# Reading an antibody interface on a HypC-family chaperone

A tryptophan in a helix near the C-terminus marks one end of this binding site, which continues across further helical surface to strands rich in charged side chains. The target is a HypC/HybG/HupF family hydrogenase formation chaperone from Planctomycetota, and the binder is an antibody Fv.

Target sequence: MCLAIPGRVVRWIERESPFCEAEIQFFEVYRKCNMSCVPEAEEGDYVIVHAGVAISKVDTAIAEQLLIEISSSDVWDELHGSEA

Starting Fv: VH: QVQLVQSGAEVKKPGSSVKVSCKASGGNFRNFTISWVRQAPGQGLEWMGGILIIFGRTNYAQKFQGRVTITADESTSTAYMELSSLRSEDTAVYYCARGLFILIRAFDIWGQGTMVTVSS VL: DIQMTQSPSTLSASVGDRVTITCRASRDIRLDVAWYQQKPGKAPKLLIYLASRLQSGVPSRFSGSGSGTEFTLTISSLQPDDFATYYCQQSSPSPPSTFGGGTKVEIK

Here is the predicted structure of the unmutated complex.
């Protein structure tokens, strides 16, 4: 649905290329995402995710504004509706 | 900058209800999360519930489910907590607190607290 | 609900001591821990969020560490102003938030 979804890095799973992977928090939902484009991200940082790939690091203020803008869309429902 | 100011102390009888207000000044209230935390005399902190205002979504601690109602009024920038069927063990200071970020429910701004005394 | 087990419940220390307080979650909460200081008659004050990030205006002698289920708050050199009760908190936006039982730090 949304092309750019902000999420918070909550746990690195694998930092070594090519299997770079971390657990990312999207609102109340957690997903594993590819991190090869943002090897410098630290746990607690915000990233922008597209199609399961974290494509850039983003500062907290920008991430929060994006989350607010997304809150009026179907993205919230899709993330929480599929959580089971 | 952002401040939370709560309504004054209350003395209540068992079986009644209390409604505590929490007025925000500064910032954009619609973007806040507001939680209610209580503390009985000499005891620890106890989270009661909270509201994510932009979604109108509430979440309550199991212990208070069915007795607590949390609401917000964007036009007055005020959150409310109503606790019904009061008992003497509900005697406590009730705080409202703002979550730091949407994804982080750490509380960076606290109200001054409202003492609610329930006595027979 | 997630239980937060905090220890010790009371701790006596002298000015200058290194103080460590521990909090254990009943299940994996990643980094979602906050630490608070509370003085008598006052609202709690946020010290640490996301397990290790120092809140603005908090002295650098305070630090936090841990992830998953075990977390610590450390005061590197205890000051007279640090006499207070400290609480950990499970701070995820879901499930319902919970606090540890508190640690009262008394200065000898």
């Amino acid at each position: 649905m949304c092309l750019a979804i902000p999420g918070r890095v909550v746990r690195w799973i694998e930092r070594e290329s090519p299997f770079c992977e971390a657990e990312i928090q999207f609102f109340e939902v957690y997903r594993k995402c590819n991190m090869s484009c943002v090897p410098e991200a630290e746990e607690g940082d915000y990233v922008i995710v597209h199609a399961g790939v974290a494509i850039s690091k983003v500062d907290t203020a920008i991430a929060e504004q994006l989350l607010i803008e997304i809150s009026s869309s179907d993205v919230w429902d899709e993330l929480h509706g599929s959580e089971a | 900058q952002v401040q939370l100011v709560q309504s004054g102390a209350e003395v209540k009888k068992p079986g009644s209800s209390v409604k505590v207000s929490c007025k925000a000044s500064g910032g954009n209230f619609r973007n806040f999360t507001i939680s209610w935390v209580r503390q009985a005399p000499g005891q620890g902190l106890e989270w009661m519930g909270g509201i994510l205002i932009i979604f109108g979504r509430t979440n309550y601690a199991q212990k208070f489910q069915g007795r607590v109602t949390i609401t917000a009024d964007e036009s007055t920038s005020t959150a409310y907590m109503e606790l019904s069927s009061l008992r003497s063990e509900d005697t406590a200071v009730y705080y409202c607190a703002r979550g730091l970020f949407i994804l982080i429910r750490a509380f960076d701004i606290w109200g001054q607290g409202t003492m609610v005394t329930v006595s027979s | 609900d997630i239980q937060m087990t905090q220890s010790p419940s009371t701790l006596s220390a002298s000015v200058g001591d290194r103080v460590t307080i521990t909090c254990r979650a009943s299940r994996d909460i990643r980094l979602d821990v906050a630490w608070y200081q509370q003085k008598p008659g006052k609202a709690p004050k946020l010290l640490i969020y996301l397990a290790s990030r120092l809140q603005s205006g908090v002295p650098s002698r305070f630090s936090g560490s841990g992830s998953g289920t075990e977390f610590t708050l450390t005061i590197s050199s205890l000051q007279p102003d640090d006499f207070a009760t400290y609480y950990c908190q499970q701070s995820s936006p879901s499930p319902p938030s919970t606090f540890g039982g508190g640690t009262k730090v008394e200065i000898k």

All structures and binding outcomes here come from computer prediction, and none has been measured in the laboratory. Binder residues are marked heavy or light and numbered sequentially along each chain; unmarked residues belong to the target. Each variant is built on and compared with the reference, the best design so far. Mutations carry forward only when their variant becomes the reference.

## 1. Heavy F101L + light S94A

What happens when both CDR3 loops get a smaller side chain? The variant ranks about level with the reference. Heavy Leu101 keeps the phenylalanine's contacts with Thr60 and Glu64 and adds Tyr46. Light Ala94 loses Glu28, and the salt bridge from light Asp28 to Arg11 disappears, so gains and losses may cancel.

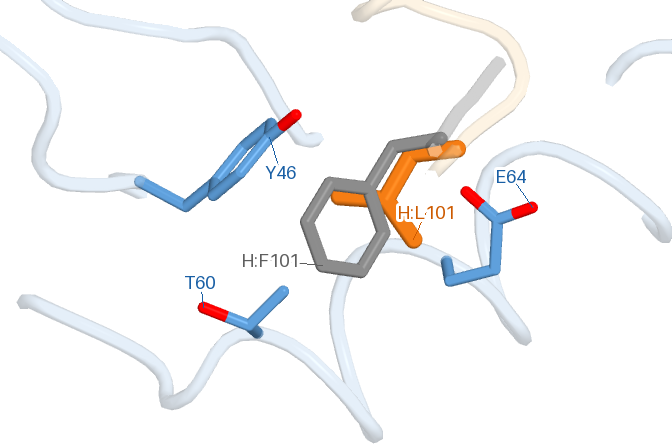
Heavy F101L, with the old side chain gray, the new one orange, and target Tyr46, Thr60 and Glu64 blue. The close-ups each come from a single predicted structure, whose polar contacts are dashed; the discussion ignores those that don't recur across predictions.

## 2. Light S92V

Does a branched, nonpolar residue in CDR-L3 matter? Predicted affinity hardly moves. Serine and valine alike only graze target Tyr30, suggesting a peripheral position. Elsewhere, heavy Ile102 stops packing against Glu64.

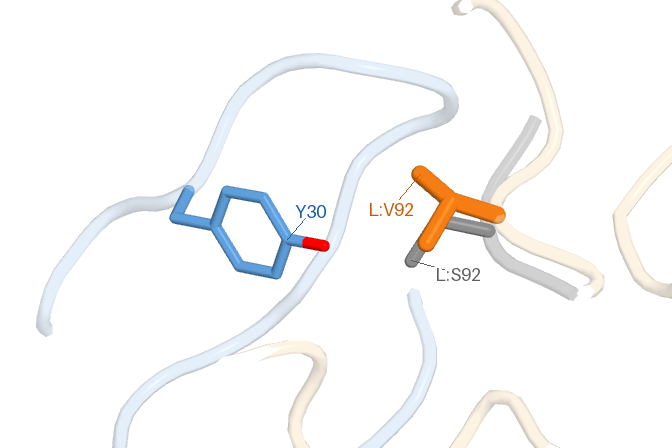
Light S92V beside target Tyr30.

## 3. Heavy I54S + light L31V

What comes of shrinking two hydrophobic side chains? The pair is predicted to be harmless. Heavy position 54 loosens against Ile68, as does light position 31 against Glu43. Heavy Phe55 also loses its packing with Trp76, and heavy Ile102 with Glu64. These losses leave the unchanged ranking unexplained.

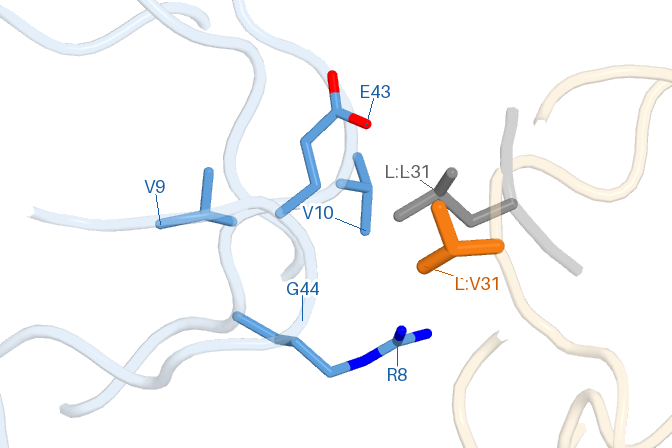
Light L31V near target Arg8, Glu43 and Gly44.

## 4. Heavy F101A

How does CDR-H3 respond to losing this aromatic ring? The variant scores about the same. Phenylalanine lies against Thr60 and Glu64, while alanine reaches only Glu64, so the ring seems to contribute little here.

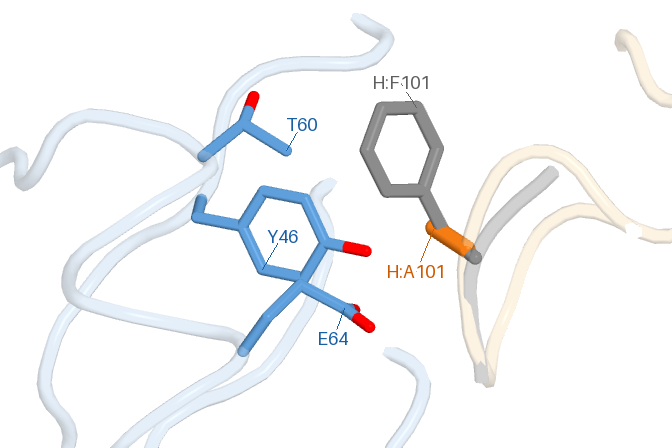
Heavy F101A with target Tyr46, Thr60 and Glu64.

## 5. Light D28F + light S92T

What if an acid becomes aromatic while a serine gains a methyl group? Predicted affinity falls. Phenylalanine cannot reproduce the salt bridge between light Asp28 and Arg11, whereas light Ser92 has little contact to lose. The bridge is a plausible cause, but the mutations come together and the variant cannot be placed reliably on the target.

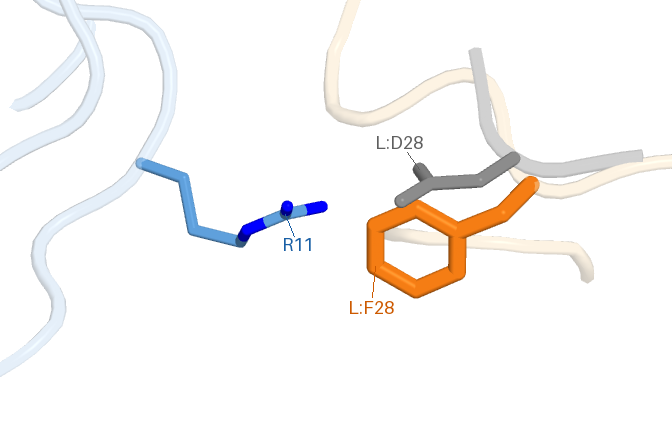
Light D28F near target Arg11, with the variant laid onto the reference's pose.

## 6. Heavy F55W

Does a larger ring in CDR-H2 make a difference? The ranking is essentially unchanged. Tryptophan trades contacts with Ser71 and Trp76 for Phe27, Ser72 and Val75, while heavy Ile102 loses its packing against Glu64. The exchange appears roughly even.

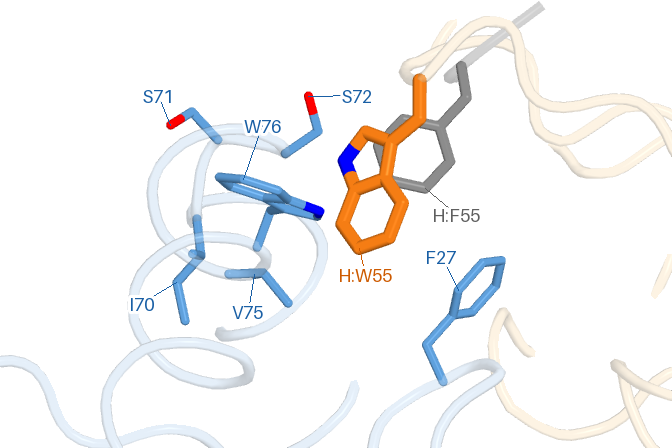
Heavy F55W among target Phe27, Ser71, Ser72, Val75 and Trp76.

## 7. Heavy L103F + light S94A

How does adding a ring to CDR-H3 combine with removing a hydroxyl from CDR-L3? The variant is expected to bind about as well as the reference. Heavy Phe103 retains Phe27 and Leu67 but gives up Gln25 and Tyr46. Light Ala94 leaves Glu28, and heavy Ile102 no longer rests on Glu64. The retained hydrophobic contacts may suffice.

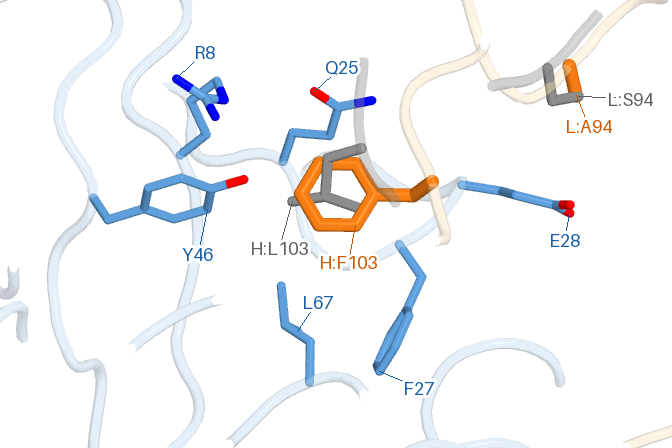
Heavy L103F + light S94A with target Gln25, Phe27, Glu28, Tyr46 and Leu67.

## 8. Light S92A

What is this serine's hydroxyl worth? Its removal is predicted to be harmless. Only a glancing contact with target Tyr30 disappears, which fits the tolerance for valine at this position.

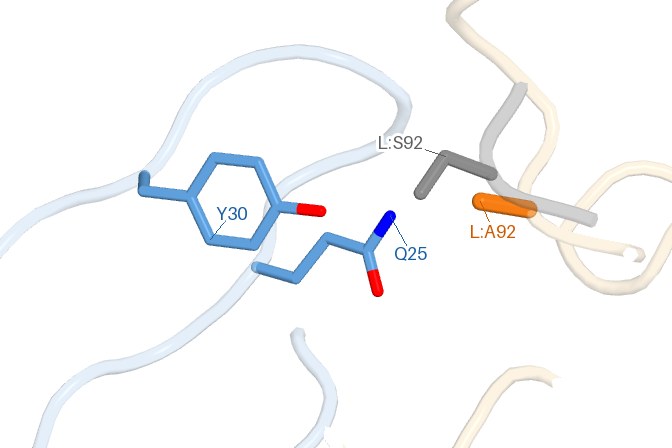
Light S92A near target Gln25 and Tyr30.

## 9. Heavy F55R + heavy L100T

What follows when two hydrophobic residues turn polar? The variant ranks better and becomes the reference. Where phenylalanine simply packs against Ser71 and Trp76, heavy Arg55 keeps Trp76, hydrogen bonds to the backbone of Ser71 and Ser73, and forms a salt bridge with Asp77.

Nearby, heavy Leu52 gains Trp76, heavy Ile54 gains Ser72, and heavy Ile102 shifts its packing from Glu64 to Leu67. Heavy position 100 has no stable target contact before or after. Arginine is thus the likelier contributor, though an indirect effect of threonine remains possible.

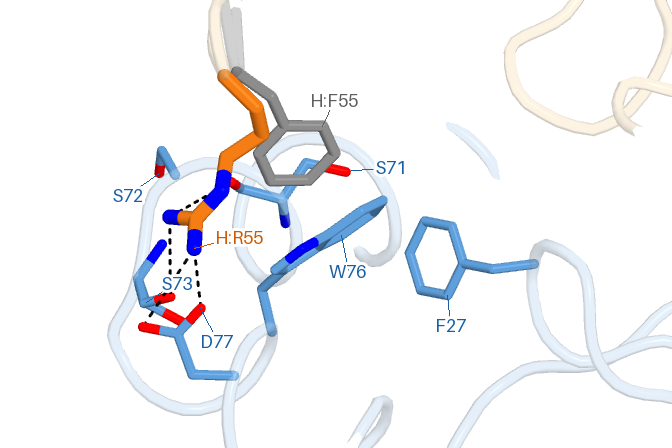
Heavy F55R with target Ser71, Ser73, Trp76 and Asp77.

## 10. Heavy R55Y

How does tyrosine compare with the new arginine? It scores below the reference. No dependable binding arrangement emerges, but a neutral phenol cannot form the salt bridge with Asp77 and has fewer hydrogen bond donors for the target backbone, which may explain the drop.

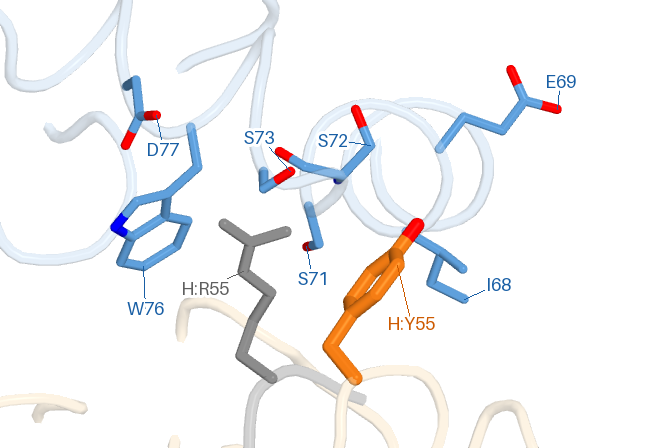
Heavy R55Y near target Ser71, Ser73, Trp76 and Asp77.

## 11. Light R30I

What if the CDR-L1 arginine beside Arg11 becomes isoleucine? Predicted affinity falls sharply. Light Arg30 lies against target Val10 and Tyr30 and forms a salt bridge with Glu23. Isoleucine removes a like charge near Arg11 but offers Glu23 no polar partner. That loss may dominate, although the variant's placement is uncertain.

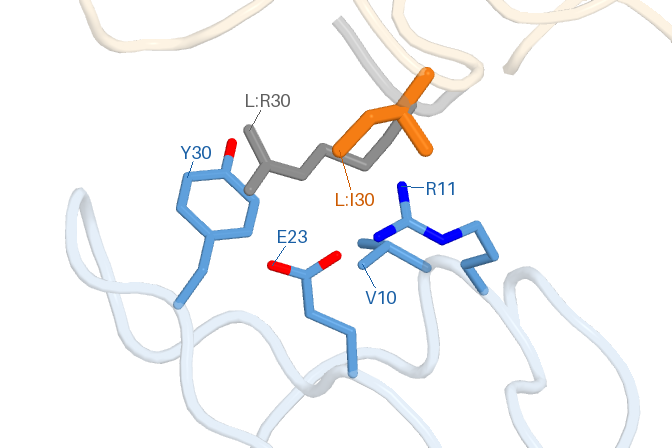
Light R30I with target Val10, Arg11, Glu23 and Tyr30.

## 12. Light R30N

How does a small polar residue fare there? This variant is expected to be a much weaker binder. Asparagine can donate hydrogen bonds, but may be too short to reach Glu23 while covering target Val10 and Tyr30. Without a trustworthy modelled complex, this remains an inference.

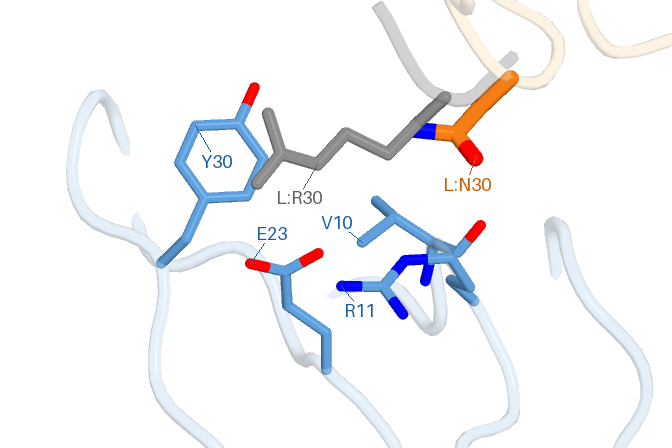
Light R30N beside target Val10, Arg11, Glu23 and Tyr30.

## 13. Heavy F101L

What does this leucine do alone, in the current reference? Predicted affinity rises, and the variant becomes the reference. Heavy Phe101 touches Glu64, whereas leucine meets Leu67 and Ile68, a plausibly better hydrophobic match. Heavy Ile102 leaves Leu67 for Tyr46 and Thr60 and gains a backbone hydrogen bond to Arg8, while heavy Leu103 releases Gln25.

The same mutation brings no gain in variant 1, alongside light S94A, so its value seems to depend on the surrounding sequence.

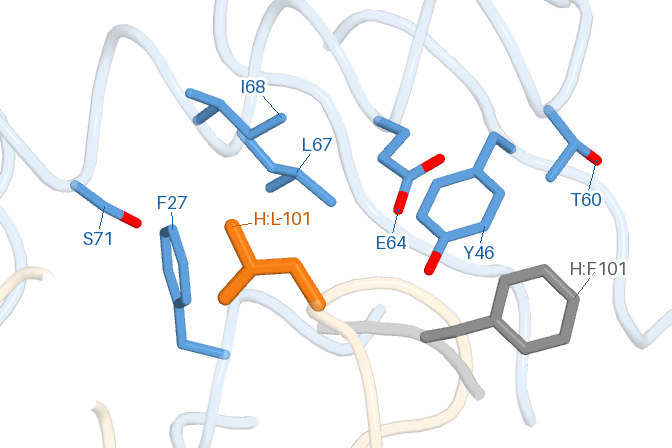
Heavy F101L with target Glu64, Leu67 and Ile68.

## 14. Light R53G

What is the effect of removing this CDR-L2 side chain? The mutation is predicted to be harmful. Glycine loses the arginine's salt bridge with Asp45, its packing against Gly44 and its hydrogen bond to that residue's backbone. Light Leu50 also leaves Gly44. New contacts from heavy Ile102 to Ala63 and light Pro93 to Phe27 apparently do not compensate.

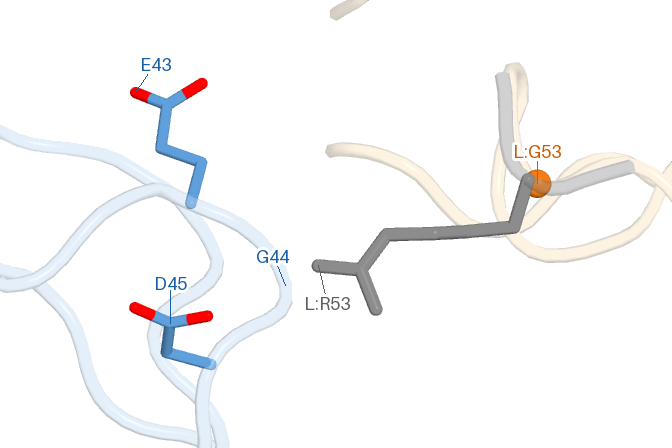
Light R53G near target Glu43, Gly44 and Asp45.

## 15. Light R30Y

How does tyrosine fare in place of light Arg30? It scores above the reference and replaces it. Light Tyr30 packs against target Val10, Arg11, Glu23 and Tyr30, with a hydrogen bond to Glu23 replacing the salt bridge. It probably combines the reach and polar tip that neither isoleucine nor asparagine offers together, while avoiding repulsion from Arg11.

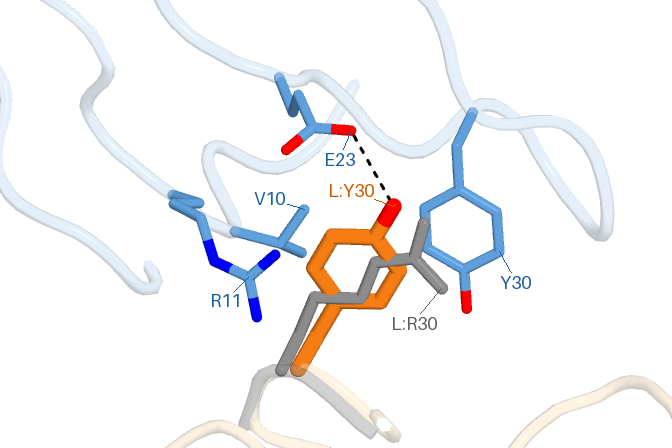
Light R30Y among target Val10, Arg11, Glu23 and Tyr30.

## 16. Heavy I54Y + heavy I102L

What happens when one isoleucine becomes aromatic and another changes its branching? The variant ranks far worse. Heavy Tyr54 still meets Ser71 and Ser72. Heavy Leu102, however, touches only Leu67, losing Tyr46, Thr60, Ala63, Glu64 and the backbone hydrogen bond to Arg8.

Heavy Leu101 also loses Leu67 and Ile68, and light Leu31 loses Val10, although light Asp32 gains a salt bridge with Arg8. Disrupted CDR-H3 packing is the likely cause, but neither mutation is tested alone.

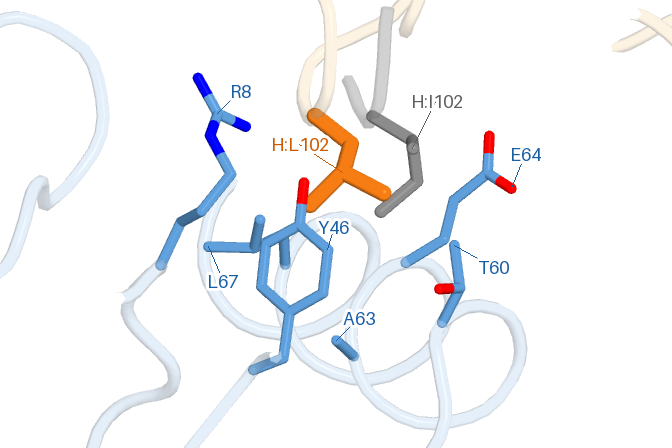
Heavy I102L with target Arg8, Tyr46, Thr60, Ala63, Glu64 and Leu67.

## The final design and what the target wants

Variant 15 is the best overall, carrying heavy F55R + heavy L100T + heavy F101L + light R30Y. It ranks far better than the start, and its interface is predicted with moderate confidence.

Final Fv: VH: QVQLVQSGAEVKKPGSSVKVSCKASGGNFRNFTISWVRQAPGQGLEWMGGILIIRGRTNYAQKFQGRVTITADESTSTAYMELSSLRSEDTAVYYCARGTLILIRAFDIWGQGTMVTVSS VL: DIQMTQSPSTLSASVGDRVTITCRASRDIYLDVAWYQQKPGKAPKLLIYLASRLQSGVPSRFSGSGSGTEFTLTISSLQPDDFATYYCQQSSPSPPSTFGGGTKVEIK

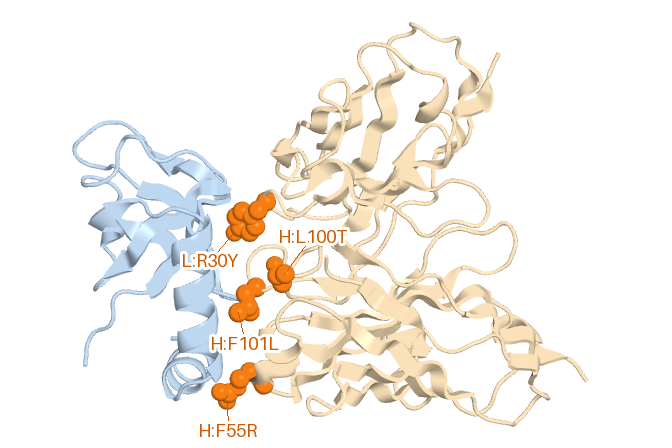
The final complex, with the target pale blue, the binder pale orange and the mutated side chains as orange spheres.

On the helical side, the predictions favor arginine at heavy 55, where it lies against Trp76 and reaches Asp77 and nearby backbone. In CDR-H3 they favor closely fitted aliphatic residues: heavy Leu101 against Leu67 and Ile68, and heavy Ile102 among Tyr46, Thr60, Ala63 and Glu64.

On the strands, they favor a long side chain at light 30 that can hydrogen bond to Glu23, with tyrosine the best of those tried. They also favor keeping light Arg53 opposite Asp45 and, less certainly, light Asp28 opposite Arg11. Light position 92 tolerates alanine or valine.

The predictions argue against short side chains at light 30, tyrosine at heavy 55, removing the side chain at light 53, and combining heavy I54Y + heavy I102L.